Editing a minibinder against a ParE-like toxin

The binder covers a mostly helical surface of a Lacibacter ParE-like toxin, from a type II ParDE toxin-antitoxin system. Two target helices and the edge of a strand present hydrophobic side chains bordered by charged ones. All structures and binding changes here are computational predictions, not observations.

Target sequence: MAFKLIVRSDVWTDVESAVDWYDHEVSGLGQRFFHSFEESAKKIVQNPYHYSFITKNVRRCPIKRFPYSILYITEESNIFILAVINRRRSNAYIRKRVK

Starting binder, 94 residues: MREDWDYEFSLALAEQMFRHNPDSFFAFYRRAGSAGSLRIFVEVLEERVRRGPLSEEERERLRGRVEEVLRETEGRFPEEREALRRFYRRYLER

Predicted complex (target, then binder):
């Protein structure tokens, strides 16, 4: 069964912010972050139930080589990306973002 | 088959990004690191022109962005780069 991945508009803002931050540190590093985000998103679609829950129905997939995670849910044949956040964010912040 | 899926996934994600914010799309894909990345870049732009004509403002913005990509990819990915040059000539040159 093929899953459809849907990225919410505010998640693109998360990704844009991280890319901008890394590009400010090292030219080209933001593109590497985006590539890692894309590869992690592929892994989610390939195995949507693999990653552990952080709350009731929200799962967390790490972004390889960067201290960020993708937060997502599965509903029927859809995967909704709810947030891309730094792993050091508090549980309260995480709960606010995935509402 | 895995390679076809990977390409289709990357293309679908790039199209979502382009619809959300074309400036972010250009920033993320401007530095094509592979033939596949450049191919995706071209296909997203081709899909845009299939949806309708470019406004003059859109055309001027795309012209600048595509010129940057052509400059940055000189000597690399000849097939994909030629596809981008054809797009440029057809839709962005006067």
């Amino acid at each position: 069964m093929a899953f459809k991945l849907i990225v919410r508009s505010d998640v693109w803002t998360d990704v844009e912010s991280a890319v901008d931050w890394y590009d400010h540190e090292v030219s080209g590093l933001g593109q590497r972050f985006f590539h890692s985000f894309e590869e992690s998103a592929k892994k989610i679609v390939q195995n949507p139930y693999h990653y552990s829950f952080i709350t009731k129905n929200v799962r967390r997939c790490p972004i390889k080589r960067f201290p960020y995670s993708i937060l997502y849910i599965t509903e029927e044949s859809n995967i909704f990306i709810l947030a891309v956040i730094n792993r050091r964010r508090s549980n309260a912040y995480i709960r606010k973002r995935v509402k | 088959m895995r390679e076809d899926w990977d390409y289709e996934f990357s293309l679908a994600l790039a199209e979502q990004m382009f619809r959300h914010n074309p400036d972010s799309f250009f920033a993320f894909y401007r530095r094509a690191g592979s033939a596949g990345s450049l191919r995706i870049f071209v296909e997203v732009l081709e899909e845009r022109v299939r949806r309708g004509p470019l406004s003059e403002e859109e055309r001027e913005r795309l012209r600048g962005r595509v010129e940057e990509v052509l400059r940055e990819t000189e000597g690399r990915f000849p097939e994909e780069r030629e596809a981008l040059r054809r797009f440029y000539r057809r839709y962005l040159e006067r």

Initially, the binder's first helix runs from Trp5 and Phe9, against target Lys42 and Val45, to Met17 and His20, against target Trp12. Its second helix brings Phe28 and Tyr29 to target Phe34. Every edit is to the binder, and each candidate is built from and compared with the incumbent, the best design so far.

Candidate 1. In the Asp6Lys/Phe9Tyr/Leu13Phe/Tyr29Arg variant, predicted recognition of the target is far poorer than in the starting design. No reliable binding arrangement emerges. Binder Phe9, Leu13 and Tyr29 previously lie against target Val45, Trp12 and Phe34 respectively, while Asp6 grazes target Lys42. Added bulk or positive charge could be responsible, but the edits cannot be separated.

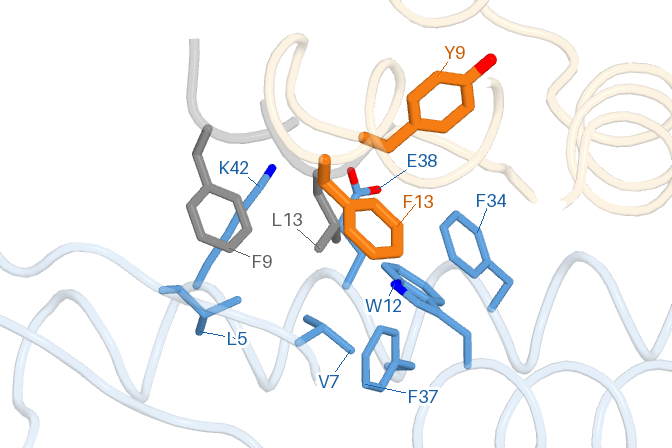
Leu13Phe and Phe9Tyr laid onto the earlier pose near target Leu5, Trp12 and Lys42, with old side chains gray, new ones orange and target residues blue. In every panel, a dashed line is a polar contact in that particular model; only those that persist from model to model count as bonds in the text.

Candidate 2. The interface after Phe9Ala is plausibly more stable. In the first helix, alanine keeps contact with target Lys42 and Val45 but gives up Ala41, while binder Leu13 gains target Leu5 and Ala41. Binder Ser10 loses its hydrogen bond to target Glu38, and binder His20 leaves target Ser9. Removing the ring may let the helix settle differently. This becomes the incumbent.

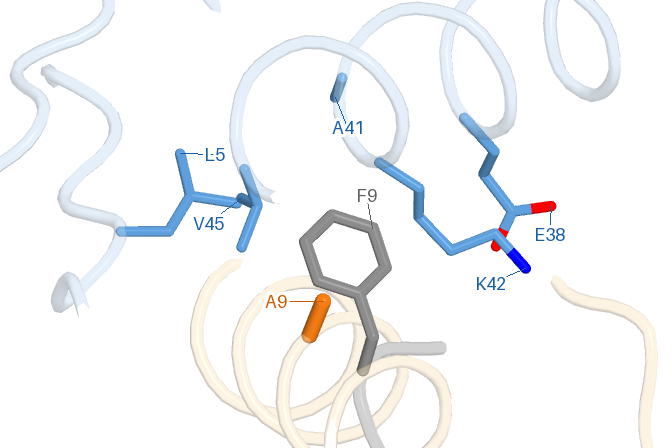
Phe9Ala beside target Ala41, Lys42 and Val45.

Candidate 3. The Asp6His/Ala9Val/Leu13Ala/Phe28Ser variant's affinity probably sinks far below the incumbent's. The model cannot place it dependably. The edits remove binder Leu13's bulk from target Leu5 and Trp12, and binder Phe28's ring from target Val19 and Phe34. Lost hydrophobic contact is a likely cause, though the two changes beside target Lys42 may contribute.

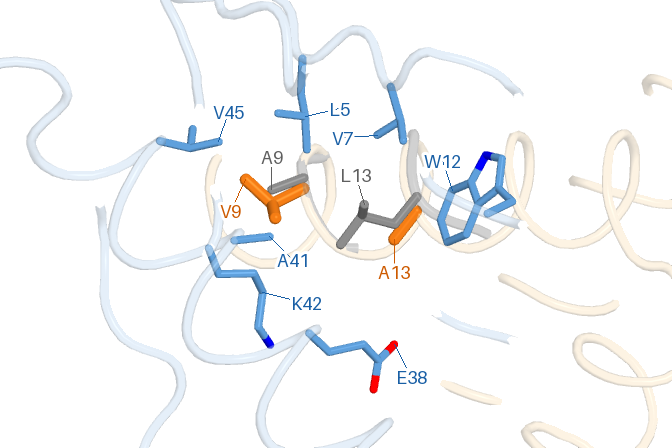
Leu13Ala and Ala9Val laid onto the earlier pose near target Leu5, Trp12 and Val45.

Candidate 4. The binder is changed by Asp6Lys/Ala9Phe/Ser10Tyr/Arg30Lys. What follows for predicted binding is severe impairment, with no trustworthy complex. In the incumbent, binder Asp6, Ala9 and Ser10 all meet target Lys42, the serine through a hydrogen bond, while loop residue Arg30 only brushes target His35. A like charge and two rings may be too much around that lysine.

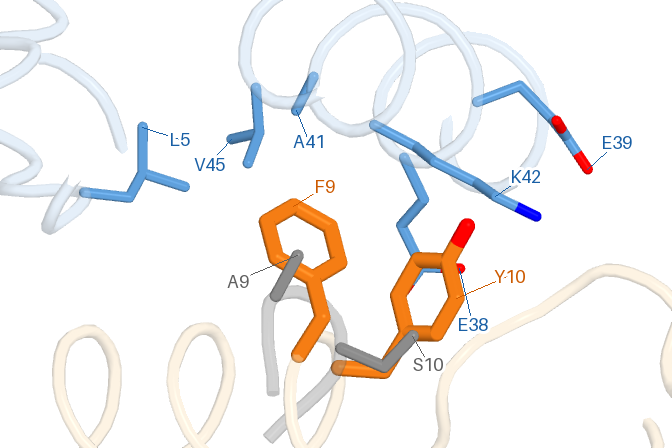
Ala9Phe and Ser10Tyr near target Glu38, Lys42 and Val45.

Candidate 5. In the Phe28Ile variant, modelled recognition is poorer than in the incumbent. This second-helix residue keeps target Val19, Phe34 and its backbone hydrogen bond to Gln31, but loses Glu16. Binder Ser10 regains its bond to target Glu38, yet binder Ala9, Leu13 and Asn21 lose contacts with target Val45, Ala41 and Glu16 respectively. In this background the branched side chain seems to unsettle the wider fit.

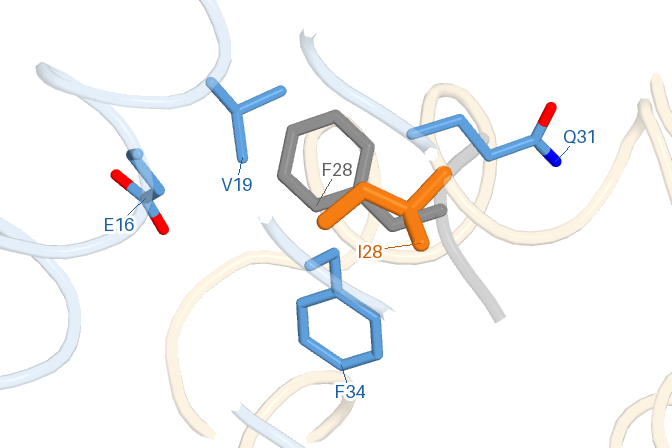
Phe28Ile among target Glu16, Val19, Gln31 and Phe34.

Candidate 6. The interface after His20Gln is plausibly much less stable, and its geometry becomes uncertain. Late in the first helix, the histidine rests against target Trp12 and hydrogen bonds to target Glu16. Glutamine can also form hydrogen bonds, but may not replace those interactions in this setting.

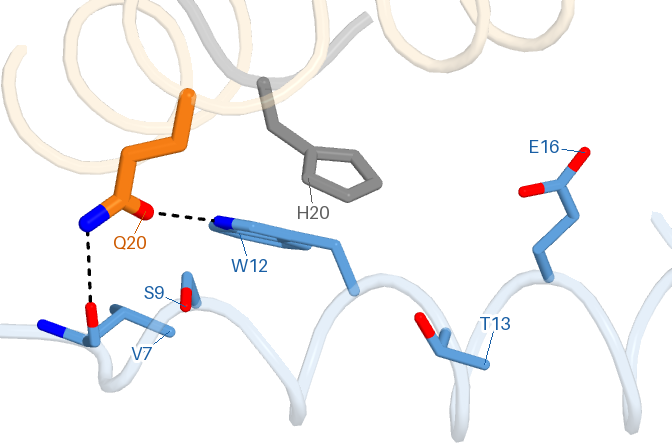
His20Gln near target Trp12 and Glu16.

Candidate 7. The Ala9Phe/Ser10Asn/Arg19Glu/Phe28Ile variant's affinity probably rises above the incumbent's. Binder Phe9 adds target Leu5 and Ala41 to Lys42 and Val45. Binder Asn10 keeps the hydrogen bond to target Lys42 and also leans on Glu38. Binder Ile28 holds target Glu16, Gln31 and Phe34 but releases Val19, and binder position 19 has no steady contact before or after.

Elsewhere, binder His20 regains target Ser9, and binder Asn21 gains target Trp12 and a hydrogen bond to Thr13. Binder Leu13 loses target Leu5 and Ala41, and binder Gln16 loses target Trp12. Phe9 and Ile28 each fared worse in earlier single comparisons, so the gain appears to depend on the combination. All four edits carry forward.

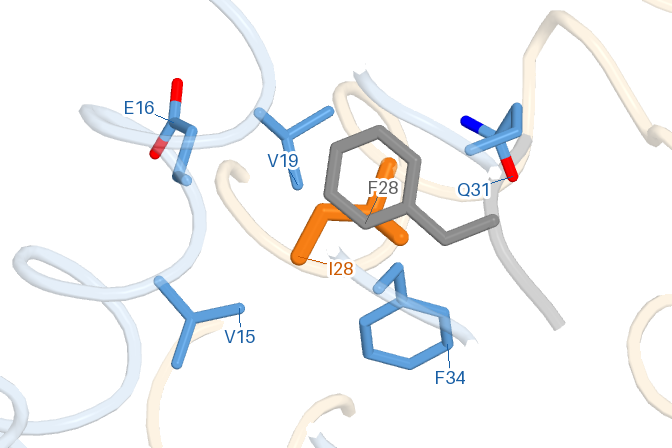
Phe28Ile near target Glu16, Gln31 and Phe34.

Candidate 8. The edits are Met1Arg/Phe9Glu/Gln16Asn/Ser24Lys, and the expected result is sharply impaired binding. No convincing placement is found. Binder position 9 puts a charge where a ring meets target Leu5 and Val45. Shortening binder Gln16 may break its hydrogen bonds to the backbone of target Leu5 and Val7, and lysine may not fit where binder Ser24 meets target Trp12 and Glu16. Binder Met1 has no steady contact to lose.

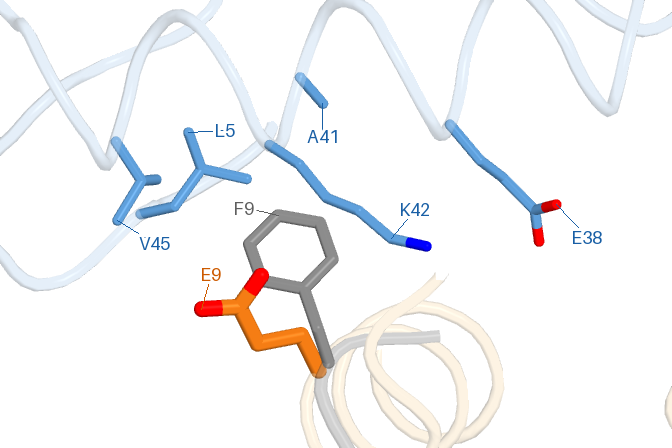
Phe9Glu laid onto the earlier pose near target Leu5, Lys42 and Val45.

Candidate 9. In the Ile28Phe variant, predicted recognition is far poorer than in the incumbent. The ring keeps target Gln31 and Phe34, and trades Glu16 for Val15 and Val19. Binder Asn21 switches its hydrogen bond from target Thr13 to Glu16, while binder Asn10 and Ser24 lose packing against target Glu38 and Trp12 respectively. These shifts hardly explain so large a drop. Taken with candidate 5, they suggest that the preference at 28 depends on the rest of the binder.

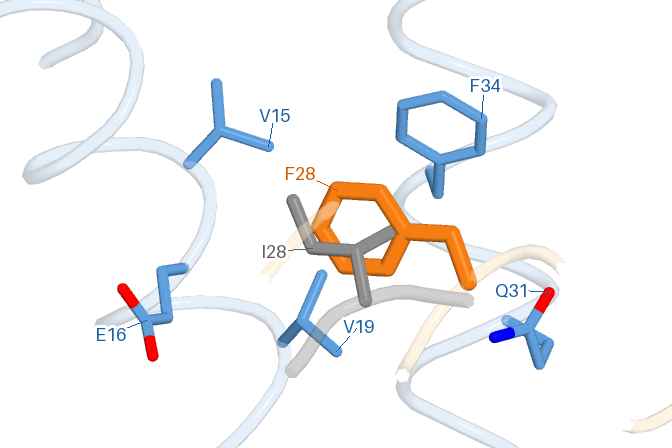
Ile28Phe among target Val15, Val19, Gln31 and Phe34.

Candidate 10. The interface after Phe9Asp/Ala27His is plausibly far less stable. The model settles on no clear arrangement. Aspartate is a poor chemical match for the patch of target Leu5, Ala41 and Val45 under binder Phe9, and histidine may crowd target Glu16, which binder Ala27 touches. Either could be the cause.

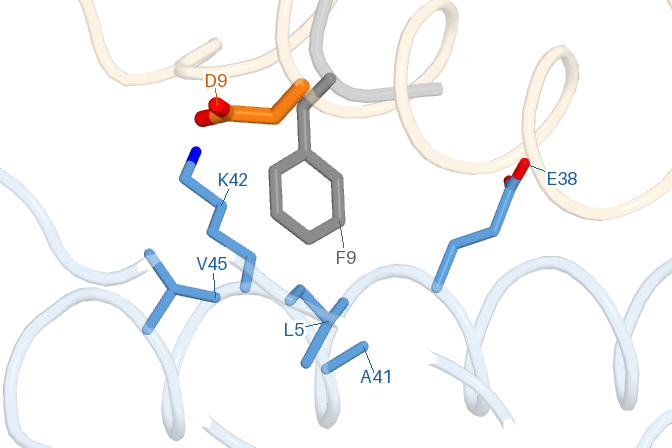
Phe9Asp near target Leu5, Ala41, Lys42 and Val45.

Candidate 11. The Met1Leu variant's affinity probably stays about level with the incumbent's. Neither side chain at the binder's N-terminus makes lasting contact with the target, which fits the neutral result. Met1 is kept.

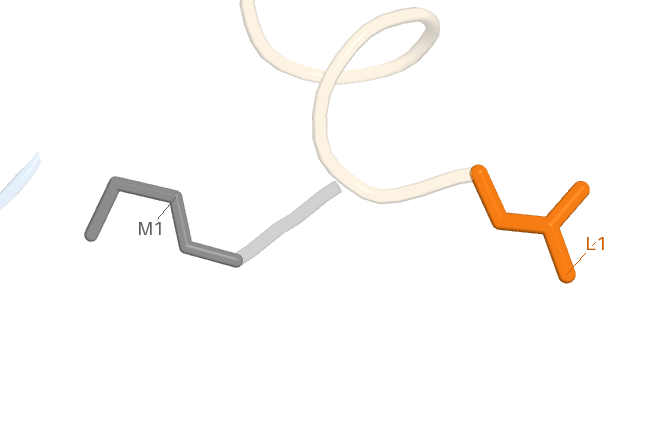
Met1Leu, with the old binder laid onto the new pose and no target residue close enough to draw.

Candidate 12. The binder is changed by Phe9Val/Ser24Glu. Heavy impairment of binding is predicted, and the complex is poorly defined. Binder Ser24, in the second helix, hydrogen bonds to target Glu16, so a glutamate there could repel its former partner. Valine also offers less reach toward target Leu5, although size alone is a weak explanation, since alanine succeeded at binder position 9 earlier.

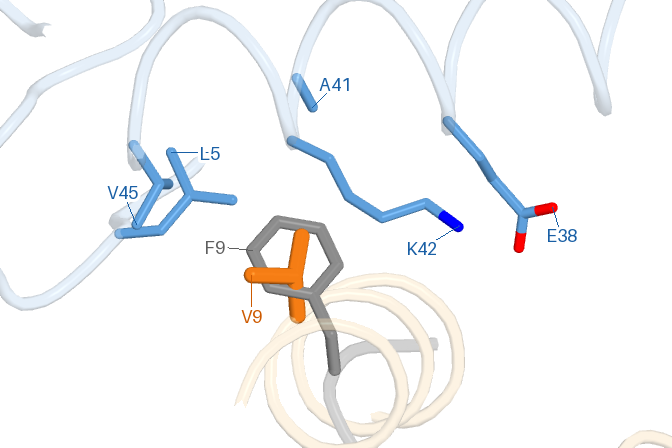
Phe9Val near target Leu5, Ala41 and Val45.

Candidate 13. In the His20Gln/Ala32Pro variant, predicted recognition is improved over the incumbent. Binder His20 contacts only target Ser9 in this background. Glutamine keeps that contact, lies against target Trp12, and hydrogen bonds to both Trp12 and the Val7 backbone. Binder loop position 32 stays off the target, but nearby Ile28 gains target Val15 and Arg31 gains a hydrogen bond to target Ser27.

Unlike in candidate 6, the histidine here has no bond to target Glu16 to give up, which may explain the different result. Proline might also steady the loop, so neither edit earns sole credit. Both carry forward.

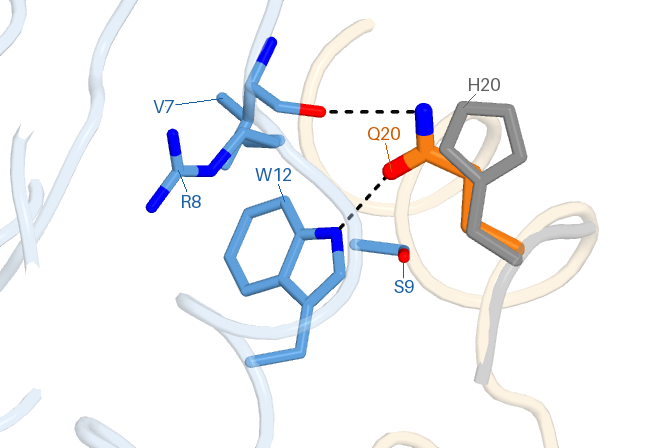
His20Gln beside target Val7, Ser9 and Trp12.

Candidate 14. The interface after Asp6Leu is plausibly less stable. Leucine, early in the first helix, still touches target Lys42 but cannot make aspartate's salt bridge. That charge pairing seems to be worth more than hydrophobic contact with the lysine.

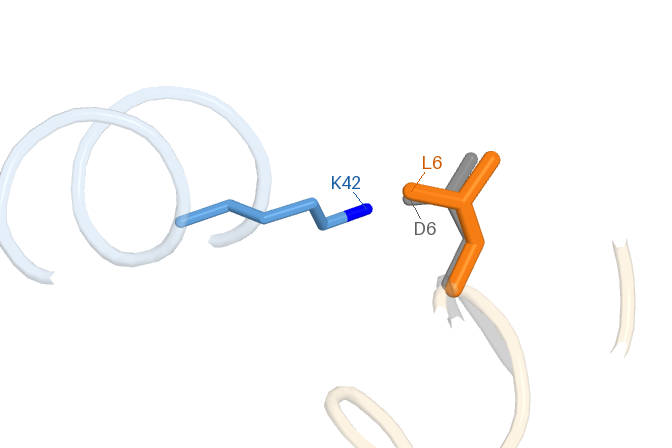
Asp6Leu beside target Lys42.

Candidate 15. The Leu13Asp variant's affinity probably falls far below the incumbent's, and no credible binding mode remains. Binder Leu13 sits midway along the first helix against target Trp12. Aspartate likely gives up that hydrophobic contact while bringing a negative charge close to target Glu38.

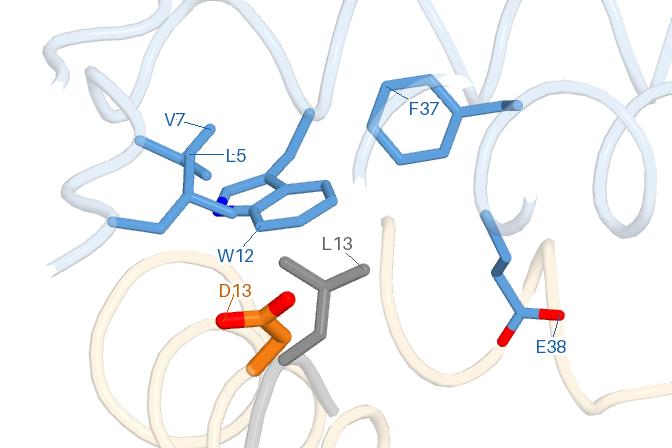
Leu13Asp laid onto the earlier pose near target Trp12, Phe37 and Glu38.

Candidate 16. The edits are Leu13Met/Arg31Phe, and what follows for modelled binding is impairment. Binder Met13 keeps target Trp12 and extends to Phe37 and Glu38. In the loop after the binder's second helix, Phe31 merely skims target Gln31, whereas arginine forms a salt bridge with target Asp23 and a hydrogen bond to Ser27. The polar losses may outweigh the added packing, but methionine is not tested alone.

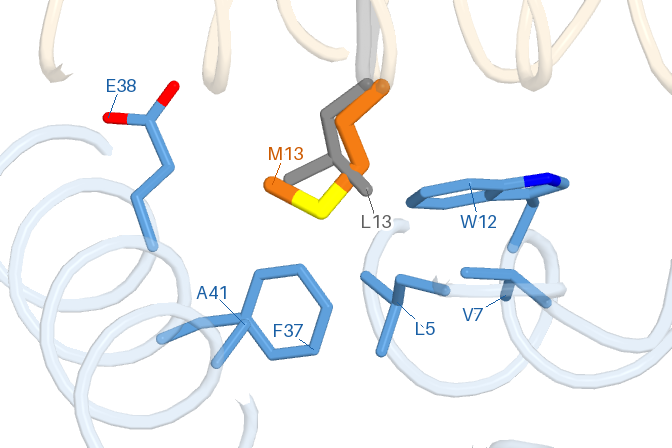
Leu13Met near target Trp12, Phe37 and Glu38.

Candidate 17. In the Phe9Leu/Gln16Phe/Ala27Ile/Arg31Gln variant, predicted recognition is far poorer than in the incumbent. Its position on the target is unresolved. The Phe16 side chain cannot hydrogen bond to the target strand, and binder Gln31 lacks the charge to pair with target Asp23. Changed shapes beside target Leu5 and Glu16, from binder positions 9 and 27, may add to the cost.

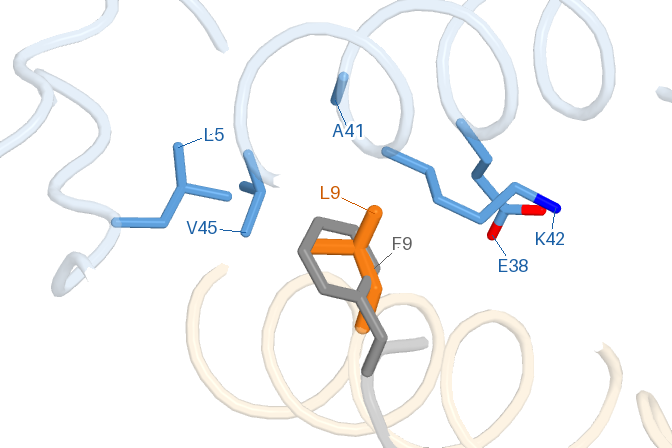
Phe9Leu near target Leu5, Ala41 and Val45.

Candidate 18. The interface after Phe9Met/Leu13Val/Ile28Glu/Tyr29Lys is plausibly much less stable, with no dependable structure. Binder Ile28 and Tyr29 both cover target Phe34, and charged replacements probably suit that ring poorly. The first-helix edits also reshape the contacts with target Leu5 and Trp12, so the cause remains open.

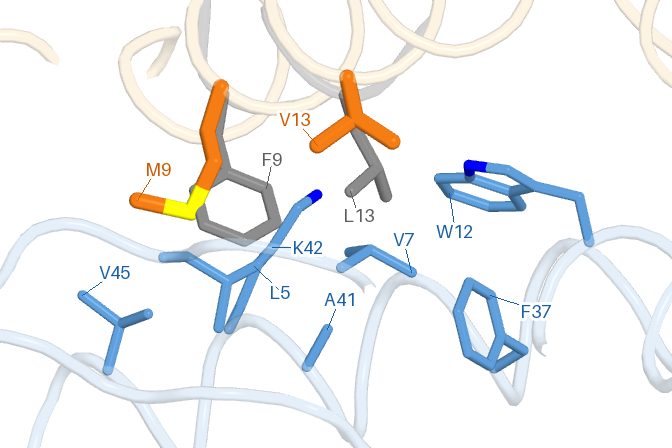
Phe9Met and Leu13Val laid onto the earlier pose near target Leu5, Trp12 and Val45.

Candidate 19. The Arg31Pro variant's affinity probably sinks below the incumbent's. Proline makes no steady target contact, so the salt bridge to target Asp23 and the hydrogen bond to Ser27 disappear. Binder Gln16 gains target Ile6, apparently without compensating. This single edit supports a role for the arginine, although proline may also distort the loop.

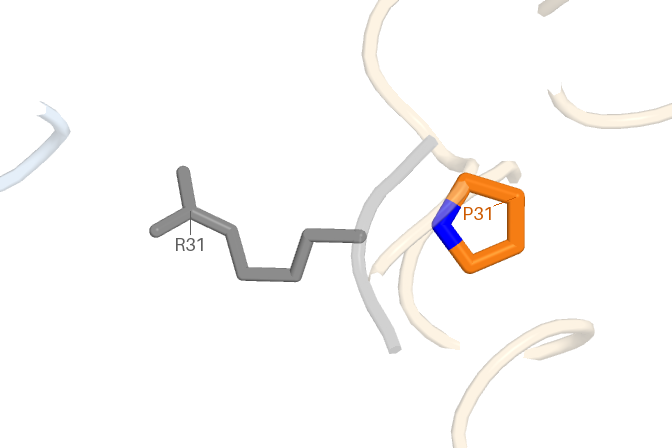
Arg31Pro, with the old binder laid onto the new pose and no target residue close enough to draw.

The best design overall is candidate 13, which differs from the start by Ser10Asn/Arg19Glu/His20Gln/Phe28Ile/Ala32Pro. Its interface is modelled with confidence, and its predicted binding is far better than that of the starting binder.

Final binder: MREDWDYEFNLALAEQMFEQNPDSFFAIYRRPGSAGSLRIFVEVLEERVRRGPLSEEERERLRGRVEEVLRETEGRFPEEREALRRFYRRYLER

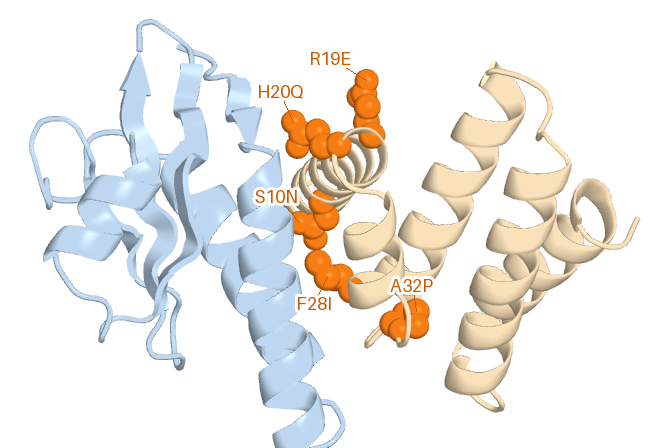
The final complex, with the target pale blue, the binder pale orange and side chains that differ from the start as orange spheres.

For this target, the predictions favor a hydrophobic center with specific polar contacts around it. Binder Phe9 covers target Leu5, Ala41 and Val45, binder Leu13 and Met17 meet target Trp12, and binder Met17, Ile28 and Tyr29 meet target Phe34. Around these, the favored design has an acid at 6 and an amide at 10 for target Lys42, glutamines at 16 and 20 for the target strand's backbone, serine at 24 for target Glu16, and arginine at 31 for target Asp23.

The predictions argue against an acid at binder position 13 and against giving up the salt bridges at 6 and 31. Charged residues at 9, 24, 28 and 29 also fare badly, though only in combined edits. The preferences at 9, 20 and 28 appear to depend on the surrounding sequence, so those positions are best judged together with the rest of the interface.